The target is a DUF5666 domain-containing protein from Pseudonocardiaceae.

Target sequence: MRKLLLLVPVVLLLSGCASEWNGEVRFKVRTIGEISSGPVVALDVDGDKPSGTLEQLTSGVTKPDQLPAGVKVGDVVVCSVRQHDANGFDGGNTETAIGPCKRA

Starting nanobody, numbered sequentially rather than by an antibody scheme: QWQLVESGGGLVQAGGSLRLSCTASGFKVSGRVSGWYRQTAGNEREWVAFIFSDGSTDYADSVKGRFTISRDNAKNTVYLQMNSLKPEDTAVYYCATQTLDGNIYSLYWGQGTPVTVSS

In silico complex, binder last:
């Protein structure tokens, strides 16, 4: 149970203290591989890198269920991407979610 | 706590080779995606190579055929063998490994090891 009622302070910390970024990003499918929890898809940003991200986004990973059926290595997709600073003020890592995606 | 420590950087002449090492502590590399990134001054950090838990690999086009990523699970270490080095390979090289929960990932970074390739 988080005390989310107090997150209005994010509004008070305007542009200089963003804790979240969202956008649509174009990716090329680079590799379909595996990790211990099952298949994983590695993506490479296709074209211009997004600006204003919390962590530089040049490549990333997601799960196959975020991609359209039948996607292959070399295909281009456009994905919703969210970045969030988990524990951002204690040196924690940015969490990045890639997907859902659609064919470009 | 999770840590990644890179080593093996240095000064090398063009055409030369270096082998970078990245040793993990606090977690095992064998079940994860690990990789190398690099960054030149004033530029974005760029992906160089990935290695997956099944041993498959992929490379950025700029390094294909010259760089090889590998992993020694017993030493909990990821390597980048860099051959036929060019001045444009000059960068700080970062090891990274990923957690992935559903479609949400985080990258854990090392501190970086500088590589300078002189002409």
């Amino acid at each position: 149970m988080r005390k989310l009622l107090l997150l209005v302070p994010v509004v008070l910390l305007l542009s200089g203290c963003a804790s979240e970024w969202n956008g649509e990003v174009r990716f090329k499918v680079r590799t379909i591989g595996e990790i211990s929890s099952g298949p994983v898809v590695a993506l490479d940003v296709d074209g211009d890198k997004p600006s204003g991200t919390l962590e530089q986004l040049t490549s990333g990973v997601t799960k196959p269920d975020q991609l359209p059926a039948g996607v292959k290595v070399g295909d281009v997709v456009v994905c919703s991407v969210r970045q969030h600073d988990a524990n951002g003020f204690d040196g924690g890592n940015t969490e990045t979610a890639i997907g859902p995606c659609k064919r470009a | 706590q999770w840590q990644l420590v890179e080593s093996g950087g240095g000064l090398v002449q063009a055409g030369g080779s270096l082998r970078l090492s990245c040793t993990a502590s606090g977690f095992k590399v064998s079940g994860r995606v690990s990789g190398w990134y690099r960054q030149t001054a004033g530029n974005e950090r760029e992906w160089v190579a990935f290695i997956f838990s099944d041993g498959s690999t992929d490379y950025a086009d700029s390094v294909k055929g010259r760089f090889t990523i590998s992993r020694d699970n017993a030493k909990n270490t990821v390597y980048l063998q860099m051959n036929s080095l060019k001045p444009e390979d000059t960068a700080v090289y970062y090891c990274a490994t990923q957690t992935l929960d559903g479609n949400i990932y985080s990258l854990y970074w090392g501190q970086g090891t500088p590589v300078t390739v002189s002409s």

All structures here, and all verdicts on whether a mutation strengthens, weakens or maintains binding, are computed rather than measured.

## Round 1: Val33

Problem: What happens when the binder's CDR1 takes the mutation Val33 to Thr?

Solution: It is strongly disfavored by the calculation. Val33 only grazes target Ile35 and Val40, yet the Thr variant cannot be placed reliably on the target. Thr has nearly the same shape, with a hydroxyl replacing a methyl, so the site may need to stay nonpolar. The starting design remains the incumbent.

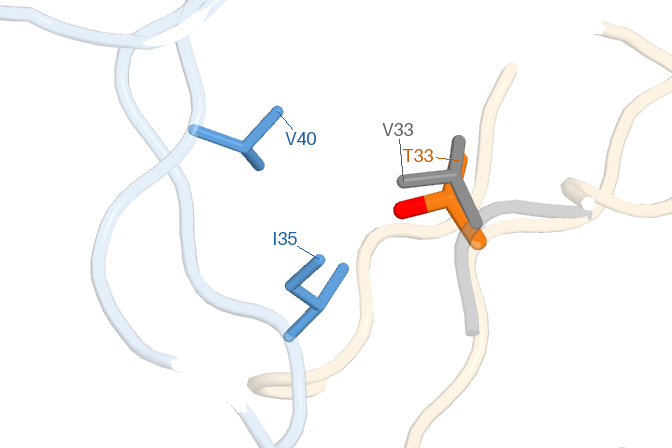
Val33 to Thr, overlaid on the earlier pose, with the old side chain gray, the new one orange, and target Ile35 and Val40 blue. In every panel, a dashed line is a polar contact in that particular model; some don't hold up in repeat predictions, and the text doesn't count them.

## Round 2: Phe52

Problem: How does Phe52 to Gln, in CDR2, fare?

Solution: The calculation disfavors it heavily, and it is dropped. Phe52 lies against target Thr31, Gly33, Val40 and Ala42, whereas Gln yields no trustworthy complex. A flat ring probably covers these small, mostly nonpolar residues better than a flexible amide can.

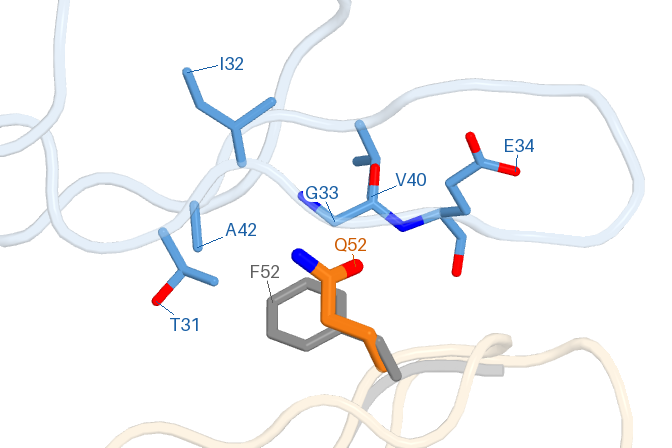
Phe52 to Gln, overlaid on the earlier pose, with target Thr31, Gly33, Val40 and Ala42.

## Round 3: Asp58

Problem: What follows from Asp58 to Val, also in CDR2?

Solution: This mutation is disfavored by a wide margin, so the incumbent stands. Asp58 meets target Arg30 and hydrogen-bonds to target Thr31, while the Val variant's placement is uncertain. Val can neither form that bond nor complement a positive charge, which may explain the loss.

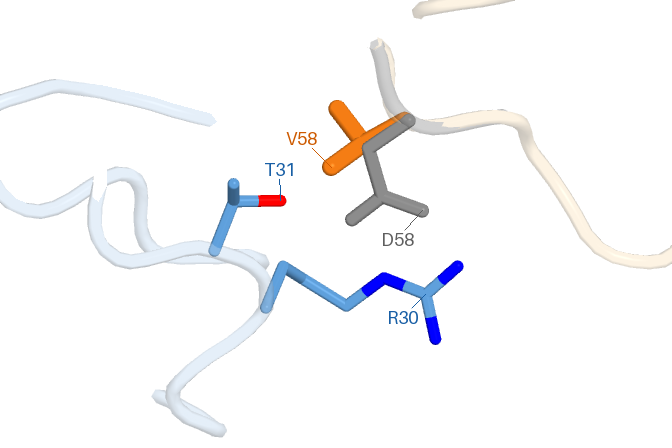
Asp58 to Val, overlaid on the earlier pose, with target Arg30 and Thr31.

## Round 4: Leu107

Problem: Leu107 to Arg puts a charge into CDR3. What is the result?

Solution: The calculation favors it, and Arg107 is carried forward. Leu only brushes target Glu55, Asn93 and Thr94, but Arg hydrogen-bonds to the backbone of target Ser59. A long hydrogen-bond donor plausibly suits this polar area better. Elsewhere, binder Leu100 gains contact with target Thr62, and binder Asp58 loses its packing against target Thr31.

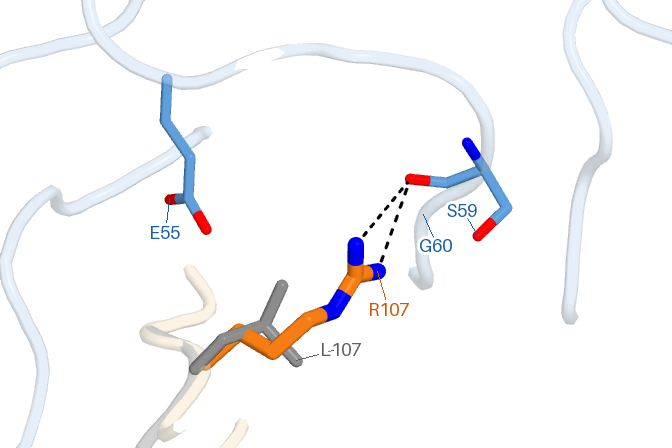
Leu107 to Arg, with target Glu55, Ser59 and Gly60.

## Round 5: Ser56

Problem: Where does Ser56 to Ile, in CDR2, leave the design?

Solution: It is favored, and Ile56 joins the incumbent. Ser has no lasting contact, whereas Ile lightly touches target Thr31, Ile32 and Gly33, perhaps covering a little more of that strand. Binder Asp54 also gains contact with target Gly33 and a hydrogen bond to the backbone of target Glu34, although the two acids now sit close. Binder Trp109 loses its hydrogen bond to target Glu55.

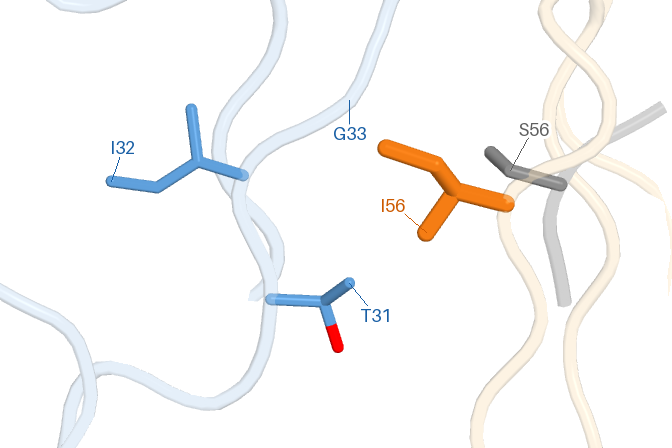
Ser56 to Ile, with target Thr31, Ile32 and Gly33.

## Round 6: Ile104

Problem: What does shortening a CDR3 side chain, Ile104 to Val, do?

Solution: The calculation is indifferent, so Ile stays. Both residues rest against target Glu95 and Ala97, suggesting that the extra carbon adds little. Binder Trp109 regains its bond to target Glu55, while binder Asp58 loses packing with target Thr31.

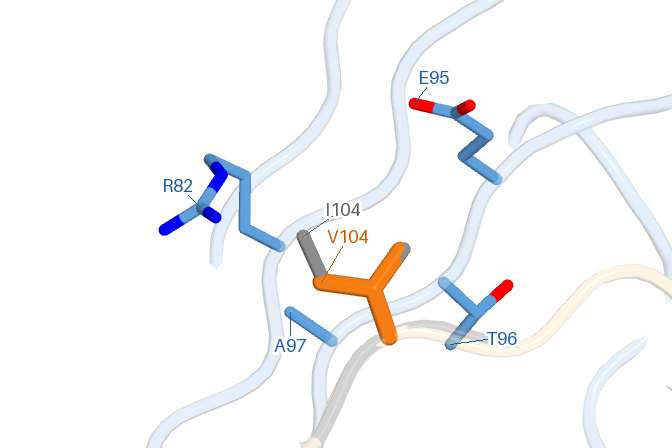
Ile104 to Val, with target Arg82, Glu95, Thr96 and Ala97.

## Round 7: Asn103

Problem: And its CDR3 neighbor, Asn103 to Met?

Solution: The outcome is about even, and Asn is retained. Asn touches target Gln66 and Ile98 and hydrogen-bonds to the latter's backbone. Met keeps Gln66 but exchanges Ile98 for target Ala97 and Gly99. Binder Leu100 and Ile104 shed some contacts as binder Trp109 recovers its bond, so gains and losses may cancel.

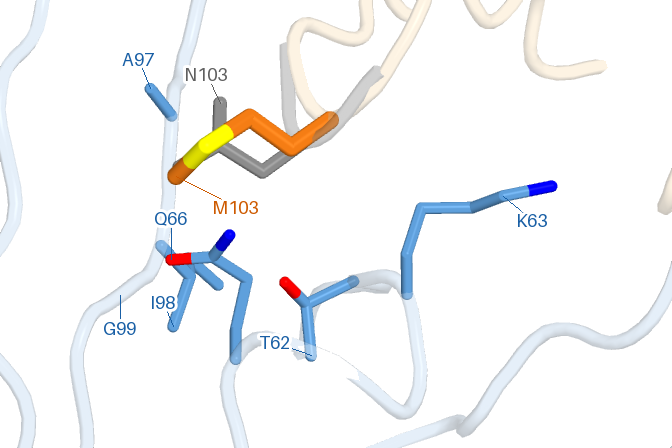
Asn103 to Met, with target Gln66, Ala97, Ile98 and Gly99.

## Round 8: Ile104

Problem: How does a polar mutation, Ile104 to Gln, compare with the incumbent?

Solution: It is neither favored nor disfavored, and is not kept. Gln preserves the contacts with target Glu95 and Ala97, hydrogen-bonds to Glu95 and reaches target Thr96. The new bond may merely replace bonds to water, which would fit a site that accepts Ile, Val and Gln alike.

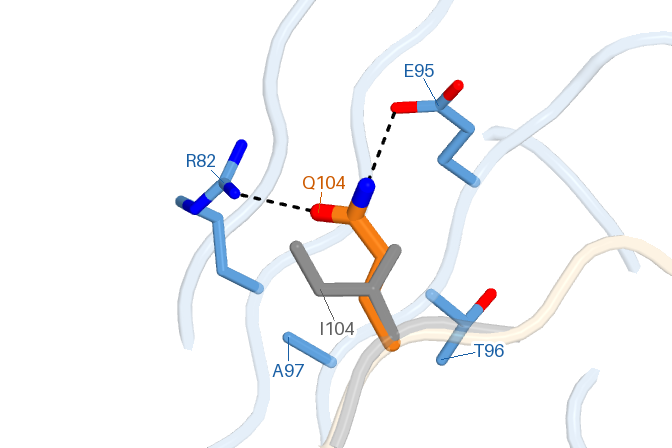
Ile104 to Gln, with target Arg82, Glu95, Thr96 and Ala97.

## Round 9: Leu100

Problem: What should we expect from Leu100 to Met, in CDR3?

Solution: Met is favored by the calculation and enters the incumbent. Both side chains contact target Ile35, Val40, Val61, Thr62 and Lys63. Binder Trp109 regains its bond to target Glu55, while binder Asn103 loses part of its contact with target Ile98 and binder Ile104 leaves target Ala97. Unbranched Met may fit this largely nonpolar patch more easily, but the contacts alone do not explain the gain.

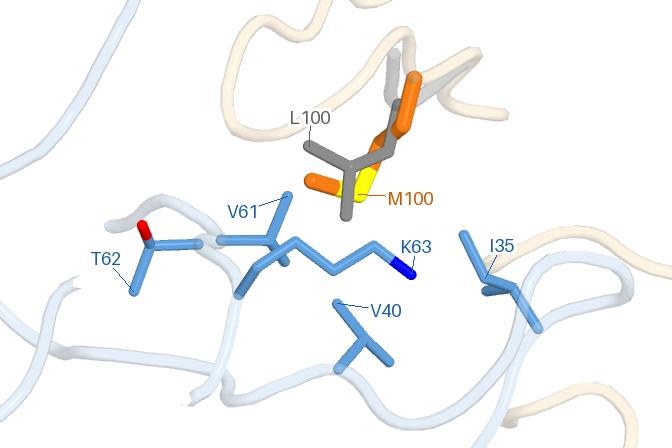
Leu100 to Met, with target Ile35, Val40, Val61, Thr62 and Lys63.

## Round 10: Arg32

Problem: Arg32 to Tyr trades a CDR1 charge for a ring. With what effect?

Solution: The calculation sees little difference, and Arg remains. Either residue only skims target Ile35, which probably explains the tolerance. Binder Ser53 shifts its side-chain bonding from the backbone of target Glu34 and Ile35 to that of Ser36, and binder Asp58 loses the incumbent's salt bridge to target Arg30.

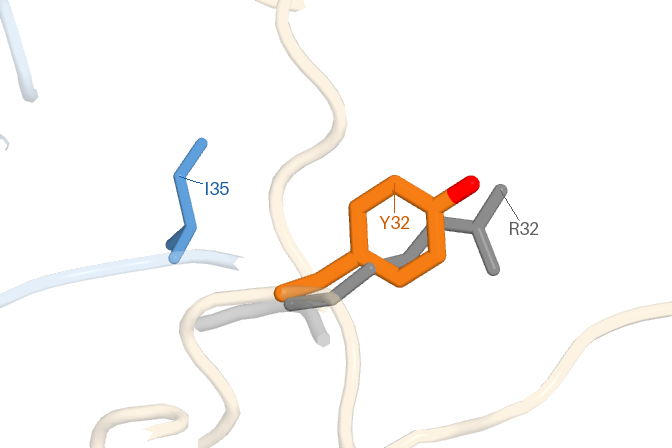
Arg32 to Tyr, with target Ile35.

## Round 11: Ser53

Problem: What if CDR2 takes Ser53 to Gly?

Solution: The result is neutral, leaving Ser in place. Gly gives up the hydroxyl's bonds to the backbone of target Glu34 and Ile35, along with the packing against Ile35. The main-chain bond to Glu34 survives, and binder Asp54 adds its own, so backbone pairing may be what matters here.

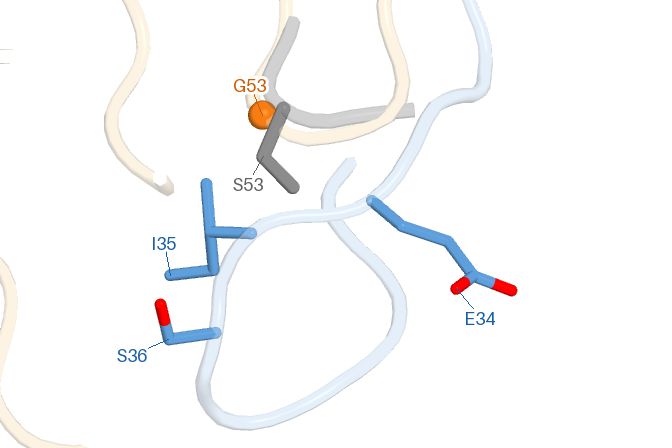
Ser53 to Gly, with target Glu34, Ile35 and Ser36.

## Round 12: Tyr59

Problem: How is Tyr59 to Phe, which removes a CDR2 hydroxyl, judged?

Solution: The calculation favors neither residue, so Tyr stays. Tyr hydrogen-bonds to target Arg30 through its backbone, while Phe makes only slight contact there, and the salt bridge from binder Asp58 disappears. Neither the hydroxyl nor these links to Arg30 seem decisive.

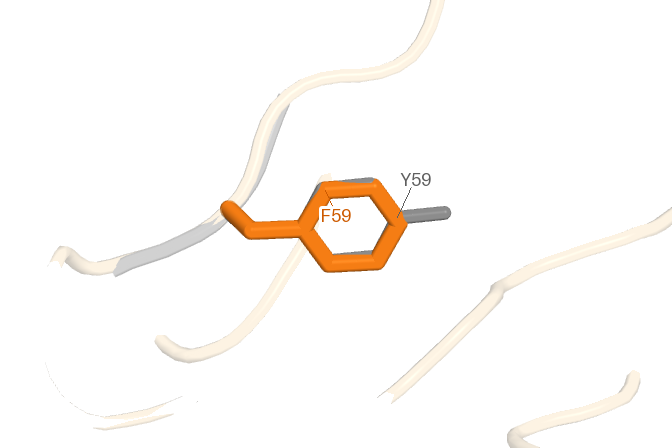
Tyr59 to Phe, with no target residue near enough to be drawn.

## Round 13: Asp58

Problem: What comes of placing a large aromatic in CDR2 with Asp58 to Trp?

Solution: It is disfavored, and Asp is kept. Trp lies against target Arg30 and Thr31 but forms neither the salt bridge to the first nor the hydrogen bond to the second. Other variants lose that bridge without penalty, so the results for Trp and Val point more toward the Thr31 bond, or the fit of a small polar group.

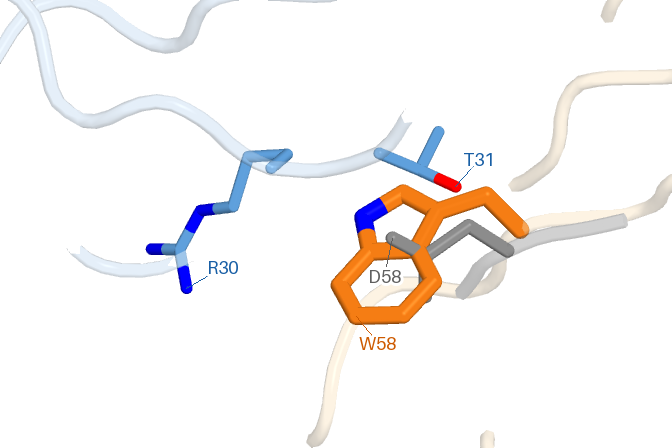
Asp58 to Trp, with target Arg30 and Thr31.

## Round 14: Asn103

Problem: Asn103 to Pro constrains the CDR3 backbone. How does the design respond?

Solution: It comes out level with the incumbent, which is retained. Pro keeps the contact with target Gln66 and loses the hydrogen bond to the backbone of target Ile98. As with Met, that bond appears dispensable.

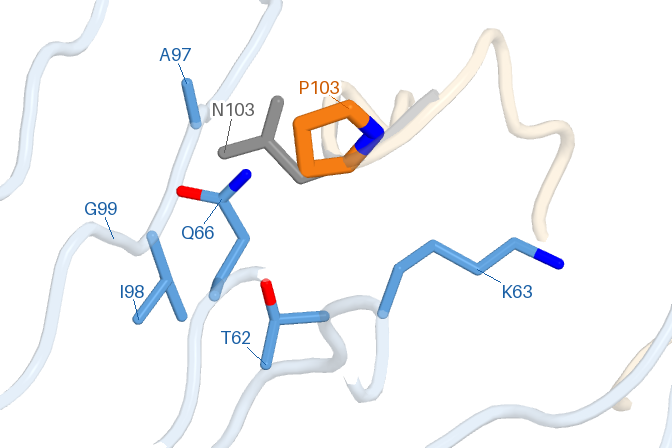
Asn103 to Pro, with target Gln66, Ala97, Ile98 and Gly99.

## Round 15: Tyr105

Problem: What is the verdict on Tyr105 to Leu, in CDR3?

Solution: The calculation strongly disfavors it, so Tyr stays. Leu still touches target Gly60 and Val61 and pairs with the backbone of target Thr96. It loses Tyr's hydrogen bond to the backbone of target Ser59 and its packing against target Thr96 and Ile98. Binder Met100, Asn103 and Trp109 also lose contacts, although binder Arg107 gains a salt bridge to target Glu55. Leu probably lacks the reach to span this site, but the roles of ring and hydroxyl are not separated.

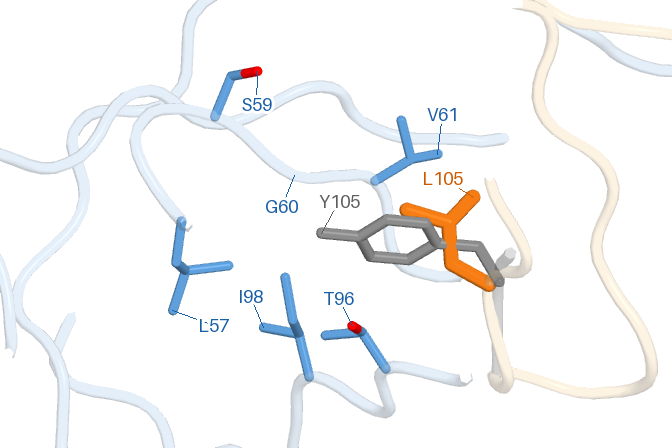
Tyr105 to Leu, with target Ser59, Gly60, Val61, Thr96 and Ile98.

## Round 16: Asp54

Problem: What does lengthening a CDR2 acid, Asp54 to Glu, do?

Solution: The calculation has no clear preference, and Asp remains. Glu loses contact with target Gly33 but still lies against target Glu34, so any repulsion between the like charges presumably persists.

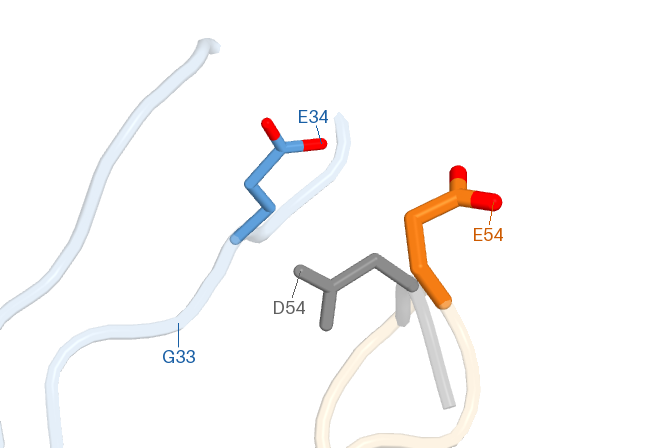
Asp54 to Glu, with target Gly33 and Glu34.

## Round 17: Arg32

Problem: How does Arg32 to Phe, in CDR1, turn out?

Solution: It is roughly a tie, and Arg is retained. Phe, like Arg and Tyr, makes only glancing contact with target Ile35, suggesting a peripheral position. Binder Ser53 loses its side-chain bonds to the target and binder Asp58 its salt bridge, at no evident cost.

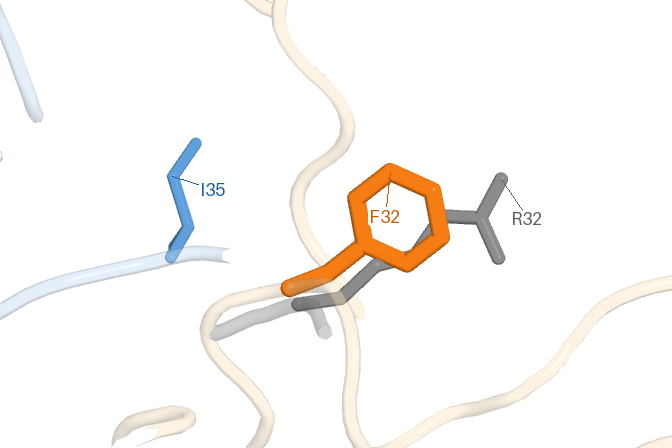
Arg32 to Phe, with target Ile35.

## What this target wants

The best design carries Leu107 to Arg, Ser56 to Ile and Leu100 to Met, and the calculation strongly favors it over the start, with a confidently predicted interface.

Final sequence: QWQLVESGGGLVQAGGSLRLSCTASGFKVSGRVSGWYRQTAGNEREWVAFIFSDGITDYADSVKGRFTISRDNAKNTVYLQMNSLKPEDTAVYYCATQTMDGNIYSRYWGQGTPVTVSS

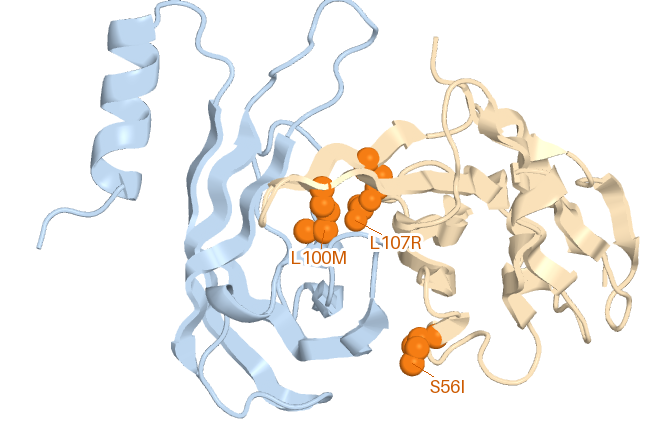
The whole final complex, with the target pale blue, the binder pale orange and the side chains that differ from the start as orange spheres.

The predictions favor aromatic residues at binder positions 52 and 105: Phe over target Thr31, Gly33 and Val40, and Tyr spanning the target strands that hold Ser59 and Ile98. They also favor nonpolar Val33, flexible Met100 against target Ile35, Val40 and Val61, and Ile over Ser at position 56. Among the binder's polar residues, they prefer a compact Asp58 bonded to target Thr31 and a long Arg107 reaching the backbone of target Ser59.

Binder positions 32, 53, 54, 59, 103 and 104 tolerate the mutations tried, even when hydrogen bonds come and go. For predicted binding, the changes to avoid are polar replacements at 33 or 52, hydrophobic replacements at 58, and a shorter aliphatic side chain at 105.